Our target was a RelE/ParE family toxin from a type II toxin-antitoxin system of Flavobacterium. Here is the sequence used: MRKLEFSERSLKEIRNTVDYLKVKWSERISDNFLKELKRNIDLIQINPELFPISEFEGLRKCVVSKQTSVFFIIKNNIVYIVSVFDTRQNPNKIKELKL

The site was mostly helical, mixing hydrophobic side chains with charges of both signs. Facing it was an antibody Fv, which started as: VH: EVQLVESGGGLVQPGGSLRLSCAASGFTFSDYKMNWVRQAPGKGLEWVGEIDEEDGEITTHYAESVKGRFTISRDDSKNSLYLQMNSLKTEDTAVYYCARGSSYSYDGGGSQSGLNPWGQGTTVTVSS VL: DIVMTQTPLSLSVTPGQPASISCKSSQSLSILSSLFYFNWVLQKPGQSPQRLIYETSYRASGVPDRFSGSGSGTDFTLKISRVEAEDVGVYYCMQRVDGITFGQGTKLEIK

The two are predicted to dock like this:
Amino acid sequence: MRKLEFSERSLKEIRNTVDYLKVKWSERISDNFLKELKRNIDLIQINPELFPISEFEGLRKCVVSKQTSVFFIIKNNIVYIVSVFDTRQNPNKIKELKL
Amino acid sequence: EVQLVESGGGLVQPGGSLRLSCAASGFTFSDYKMNWVRQAPGKGLEWVGEIDEEDGEITTHYAESVKGRFTISRDDSKNSLYLQMNSLKTEDTAVYYCARGSSYSYDGGGSQSGLNPWGQGTTVTVSS
Amino acid sequence: DIVMTQTPLSLSVTPGQPASISCKSSQSLSILSSLFYFNWVLQKPGQSPQRLIYETSYRASGVPDRFSGSGSGTDFTLKISRVEAEDVGVYYCMQRVDGITFGQGTKLEIK
Repeated sequence: MRKLEFSERSLKEIRNTVDYLKVKWSERISDNFLKELKRNIDLIQINPELFPISEFEGLRKCVVSKQTSVFFIIKNNIVYIVSVFDTRQNPNKIKELKL
Repeated sequence: EVQLVESGGGLVQPGGSLRLSCAASGFTFSDYKMNWVRQAPGKGLEWVGEIDEEDGEITTHYAESVKGRFTISRDDSKNSLYLQMNSLKTEDTAVYYCARGSSYSYDGGGSQSGLNPWGQGTTVTVSS
Repeated sequence: DIVMTQTPLSLSVTPGQPASISCKSSQSLSILSSLFYFNWVLQKPGQSPQRLIYETSYRASGVPDRFSGSGSGTDFTLKISRVEAEDVGVYYCMQRVDGITFGQGTKLEIK
């Protein structure tokens, strides 16, 4: 099994999507997002070559849902998650409630 | 203001039964998973179980130490969480807390995750 | 079952000095679980537990910025940059990946 690494971009995108879903929907919805994301990243880690090369140079694409896609590359023994794109994501300050 | 108030604690003999209640106010109770956590005298926190809803089905999950003896239920019309404890043992002696878990629906506030809030606790003593 | 093991179990700290509490999980948490399903809880003397740190590094409302959390995989850390008298109590780490389990607790006292 290859090592799994995440770019700083992908971690920020995941965090922003979770924050958005918790604010606009619920923690149940963000938990479901994380569950489906983990399931698909596990599939990528096991057999990354099954996923097609995308239109973005050198990146492979895994479609998680209508809203979510994972872009990654394979480097030797590493699966490197470059981006987790979610169309619902809108990083903004209204995710933070006043304290 | 969000509040959780436990009640129903008391002294009971080994092998006995007791039912705890947790009254909730200040939030839409039906939108949240609910938990019981206990703390034996001088000891740390131990999760007892949770009550959850998925796809219209109510489900419960329990710590191994209480499976088969304890039952969690809820009555959303009364904003109440319950813990039925049967076949009590001396090691069940503890302060029992209810704690609010994850939301099932949009609440407008963007809940921070984890158990929040916790009630004040109710004491159960199992002793001969 | 994921067992959470805290060290130390007791700390005695001079006010103004730093403190650090370690929590190790019996199973390596995934990167996502490490980010989102790990918490710290504080129980002050005579009080109910209260949320301190959620999602590994986010401070709960009202928690001063001298508290910080970090970690992933098996190793998680809570740091207090300058301990104050109000920080006394028992600190528990908590996972909610598979059920909920707490560490044994770390009692923080003032010297």

Every structure and binding outcome here was computed, and none came from an assay. I'll number residues sequentially along each chain and compare each mutant with the working design, meaning the best one so far.

We began with light Y37→S, and predicted affinity fell sharply. The tyrosine had rested against target D31 and hydrogen-bonded to it, whereas with serine the antibody could not be placed reliably. Serine has a hydroxyl too, but presumably lacked the ring's reach and packing surface.

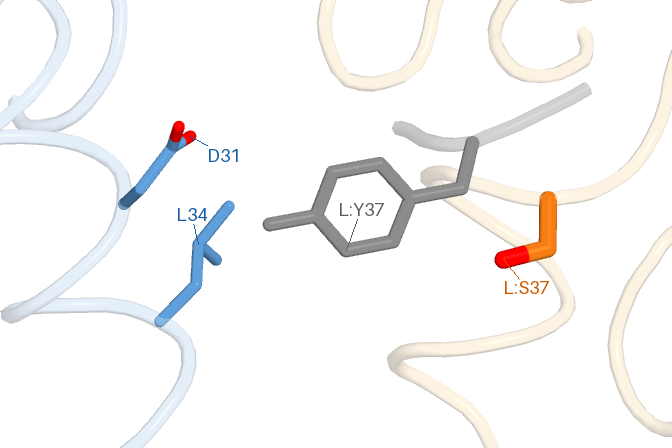
Light Y37→S is shown near target D31 and L34, with the old side chain gray, the new one orange and target residues blue. The close-ups each come from a single predicted structure, whose polar contacts are dashed; some don't hold up in repeat predictions, and the text doesn't count them.

Next came light I31→F, which the model said greatly weakened the interface. The isoleucine had packed against target F6, and the mutant had no dependable binding geometry. Pairing two aromatic rings can sound attractive, but the larger side chain may not have fitted.

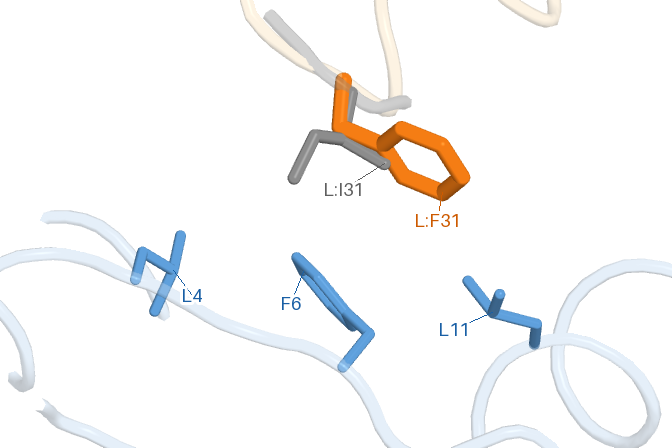
Light I31→F is shown with target L4, F6 and L11.

For heavy S102→R, the computed interface was far worse than the working design's. Serine had touched target E27 and made a hydrogen bond there. Arginine might in principle pair with that glutamate, but no trustworthy complex emerged in this background to show what it did.

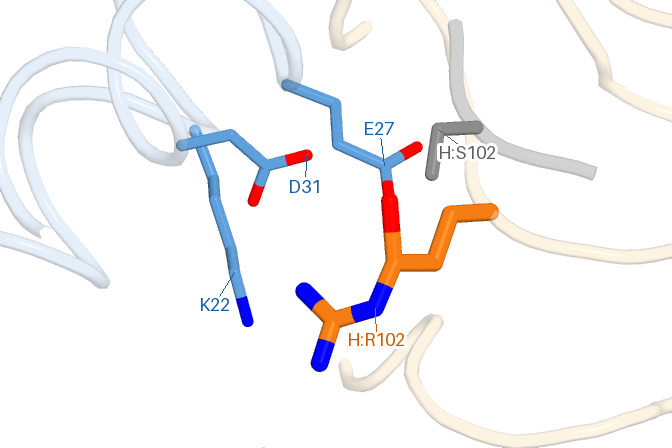
Heavy S102→R is shown with target K22, E27 and D31.

With heavy K33→Y and heavy S102→T together, expected affinity dropped steeply. The lysine had only grazed target R28, while the serine had bonded to target E27. With two substitutions and no reliable structure, I can't assign the loss to either.

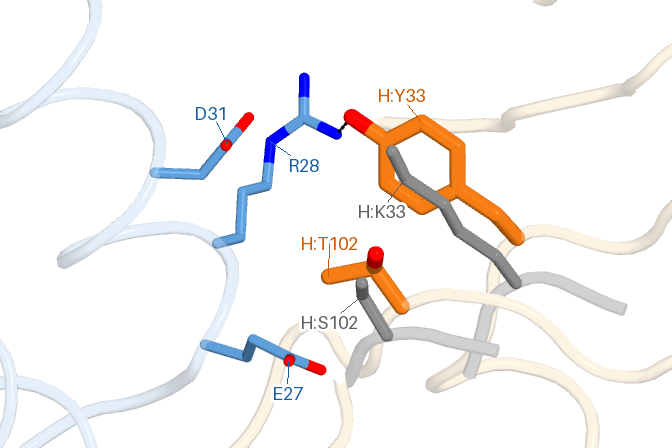
Heavy K33→Y and S102→T appear beside target E27, R28 and D31.

Another pair, heavy D107→L and heavy Q112→N, weakened the modelled interface. The original residues had made only glancing contact with target W25 and E27, respectively, and the mutant's placement was uncertain. Those contacts did little to explain the result.

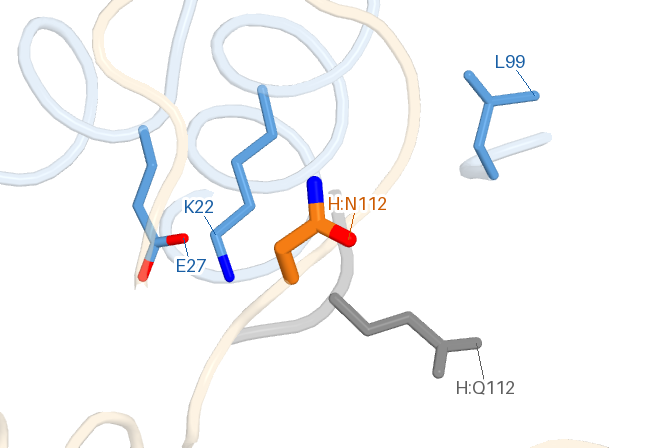
Heavy Q112→N is shown with target K22, E27 and L99.

Heavy G114→S gave a poorer predicted interface than the working design. Glycine had scarcely reached target E27, and the serine mutant yielded no convincing complex. Glycine permits backbone angles that other residues resist, so the cost may have lain in the shape of CDR-H3.

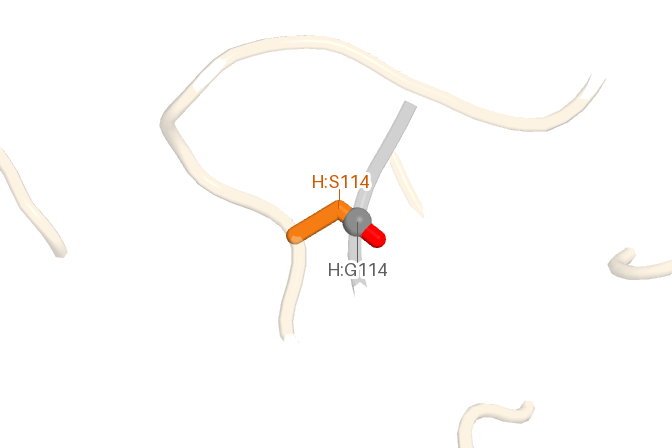
Heavy G114→S is shown with no target residue near enough to draw.

With heavy S103→Y, affinity was expected to decrease. The serine's backbone had hydrogen-bonded to the backbone of target R28, and with tyrosine the binding arrangement was unresolved. Such a bond needs the chains close together, which a bulky ring may have hindered.

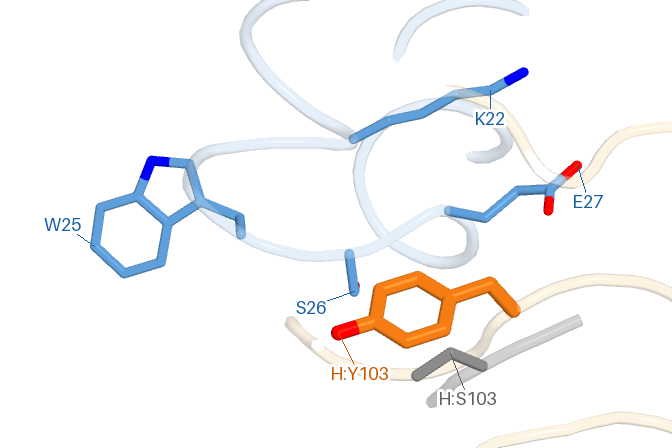
Heavy S103→Y appears with target K22, W25, S26 and E27.

Light S30→G, according to the model, left the interface about as strong as before. Serine had brushed target K38, and glycine made no lasting contact, although nearby light L32 picked up packing against target F6. This serine apparently contributed little, and the substitution was not carried forward.

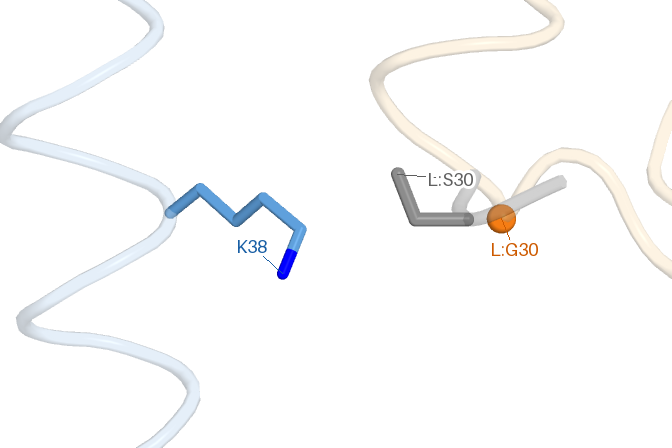
Light S30→G is shown beside target K38.

For light L32→F combined with light Y58→E, the predicted interface was much worse. Leucine had nestled against target I14, L37 and K38, while tyrosine had packed against target R15 and hydrogen-bonded to it. The mutant could not be positioned with confidence. The phenylalanine might have been crowded, or the glutamate repelled by target D19, but neither was tested alone.

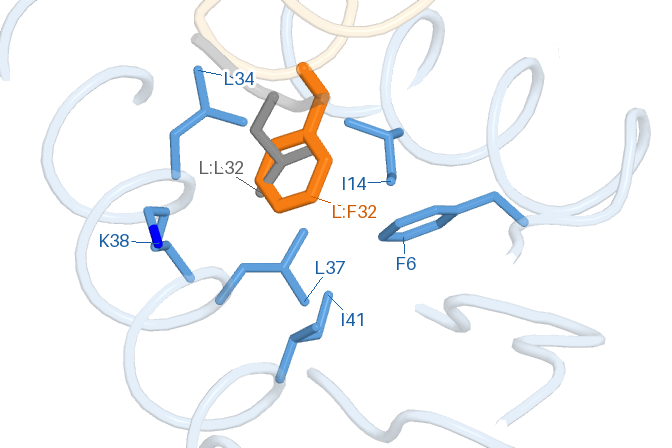
Light L32→F is shown among target F6, I14, L34, L37, K38 and I41.

With heavy Q112→E, predicted affinity increased. Both glutamine and glutamate only skimmed target E27, and the new contacts appeared elsewhere: heavy S111 gained a backbone hydrogen bond to target K22, and light Y37 added packing against target L34. Perhaps a negative charge near that lysine helped settle the loop, though no salt bridge appeared there. This mutant became the working design.

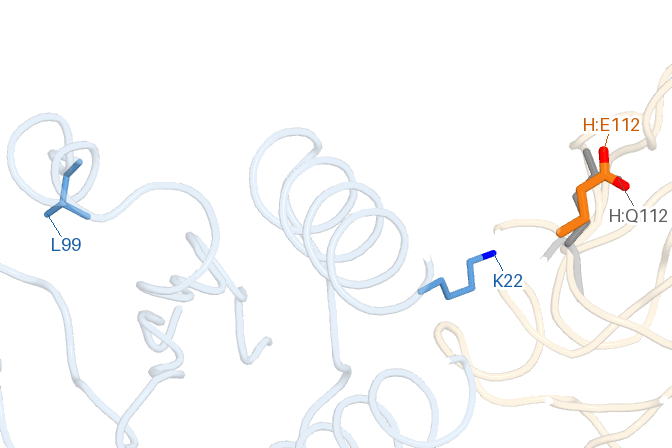
Heavy Q112→E is shown with target K22 and L99.

On that background, heavy E53→P together with light Y58→R strengthened the modelled interface. By then heavy E53 had only a marginal contact with target R28, and proline made no consistent contact. On the light chain, tyrosine's packing against target R15 gave way to an arginine salt bridge with target D19.

Notice the apparent costs: the arginine sat near the like charges of target R15 and K22, and heavy D52 lost its salt bridge to target R28. The new bridge may have outweighed these, or proline may have usefully stiffened its loop. Neither can take sole credit, and both were carried forward.

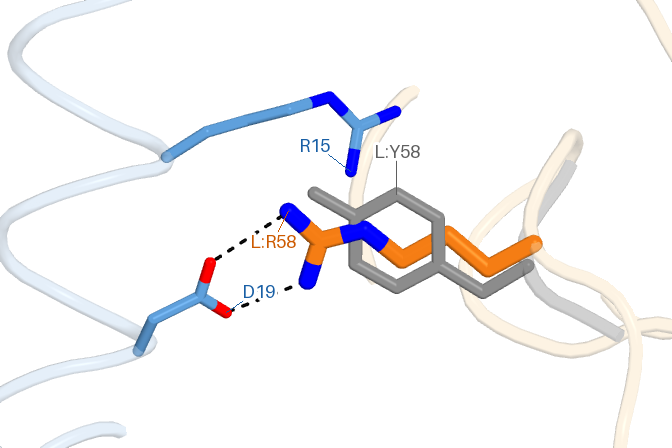
Light Y58→R is shown beside target R15 and D19.

Light Y37→K gave a computed interface far below the working design's. Tyrosine had been hydrogen-bonding to target D31 and packing against both it and target L34, while lysine produced no credible complex. As with serine earlier, a possible partner for the aspartate seemed no replacement for the ring.

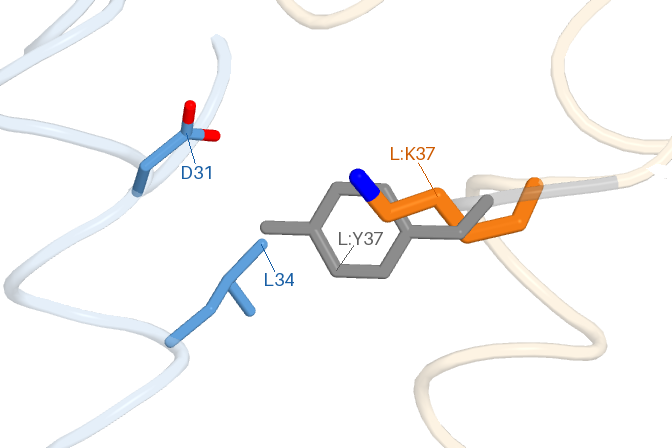
Light Y37→K appears with target D31 and L34.

With heavy G101→N, affinity was predicted to stay about where it was. Neither residue held a persistent contact with the target, which was consistent with that result. The working design kept its glycine.

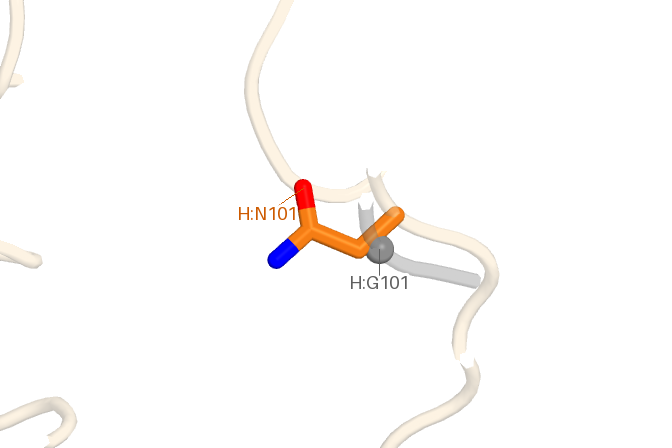
Heavy G101→N is shown with no target residue within drawing range.

Then came heavy S111→I, which the model said strengthened the interface. Both residues packed against target K22 and made a backbone hydrogen bond to it, so the contacts alone didn't explain the gain. My inference is that isoleucine better covered the hydrocarbon stretch of the lysine side chain. It joined the working design.

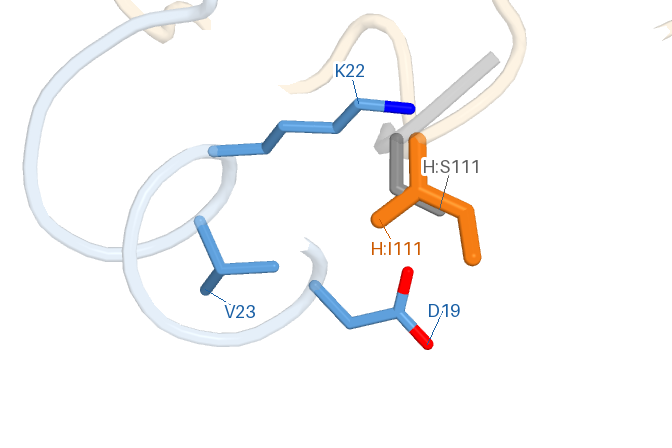
Heavy S111→I is shown with target D19, K22 and V23.

For light F36→W, the predicted interface was worse than the working design's. Both rings lay against target I14, R15, V18 and L34, but the neighbours shifted. Light L32 lost target I14 and gained target F6, light R58 added packing against target R15, and heavy S103 gained a backbone hydrogen bond to target E27. Despite these additions, the larger ring may have disturbed a snug hydrophobic fit, and phenylalanine stayed.

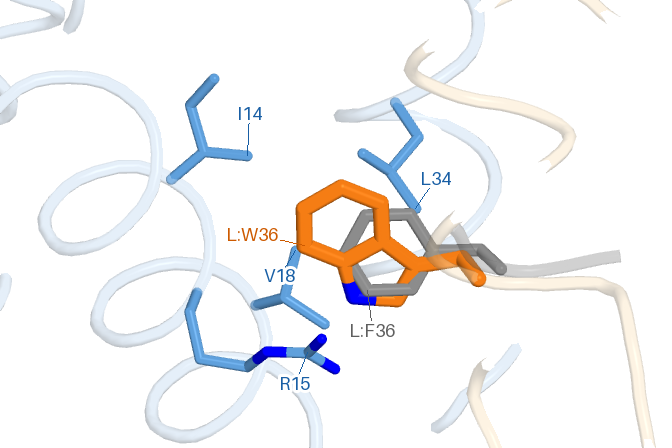
Light F36→W appears among target I14, R15, V18 and L34.

When heavy S102→R was tried on this working design, expected affinity was about unchanged. Arginine gave up serine's hydrogen bond to target E27, but packed against target E27, R28 and D31 and formed a salt bridge with that aspartate. It looked like an even trade, and serine was retained. Remember that the same substitution had fared far worse in the starting design, so its effect apparently depended on the surrounding sequence.

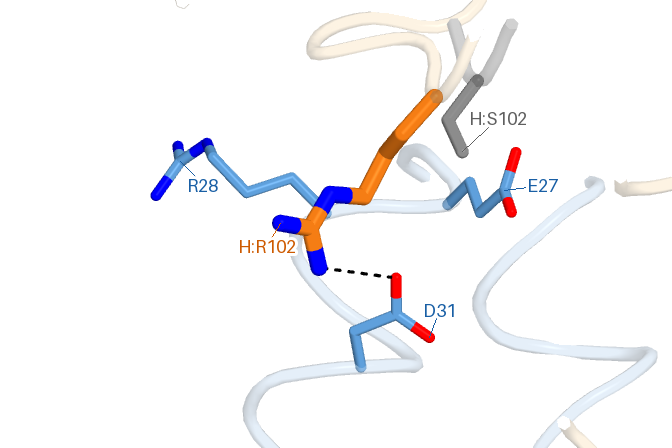
Heavy S102→R is shown with target E27, R28 and D31.

The best design in this series therefore carried heavy E53→P, S111→I and Q112→E, plus light Y58→R. Its interface was confidently modelled, and its predicted binding ranked far above the start's. Here is its sequence: VH: EVQLVESGGGLVQPGGSLRLSCAASGFTFSDYKMNWVRQAPGKGLEWVGEIDPEDGEITTHYAESVKGRFTISRDDSKNSLYLQMNSLKTEDTAVYYCARGSSYSYDGGGIESGLNPWGQGTTVTVSS VL: DIVMTQTPLSLSVTPGQPASISCKSSQSLSILSSLFYFNWVLQKPGQSPQRLIYETSRRASGVPDRFSGSGSGTDFTLKISRVEAEDVGVYYCMQRVDGITFGQGTKLEIK

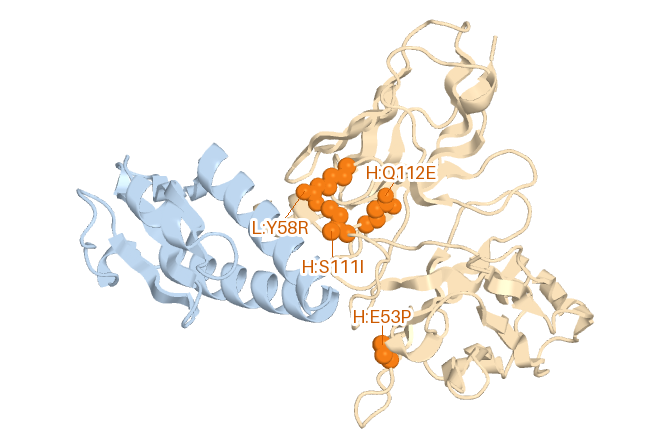
The whole final complex is shown with the target pale blue, the binder pale orange and the side chains that differ from the start as orange spheres.

So what did this target want from a binder? On its hydrophobic surface, the predictions favored closely sized side chains: light I31 against target F6, light L32 against target I14 and L37, and light F36 over target I14, V18 and L34. Beside these, they favored tyrosine at light 37, offering both a ring for packing and a hydrogen bond to target D31.

Around the charged residues, the preferred design paired light E55 with target R15 and K22, light R58 with target D19, and light R96 with target E27. Heavy S102 also hydrogen-bonded to target E27, while heavy S103, Y104 and Y106 held target W25 through E27 with backbone hydrogen bonds. Near target K22, the predictions favored a hydrophobic isoleucine at heavy 111 and an acidic glutamate at heavy 112.

They argued against enlarging light 31 or 36, putting a bulky ring at heavy 103, giving up the glycine at heavy 114, or exchanging the tyrosine at light 37 for a small polar or positively charged side chain.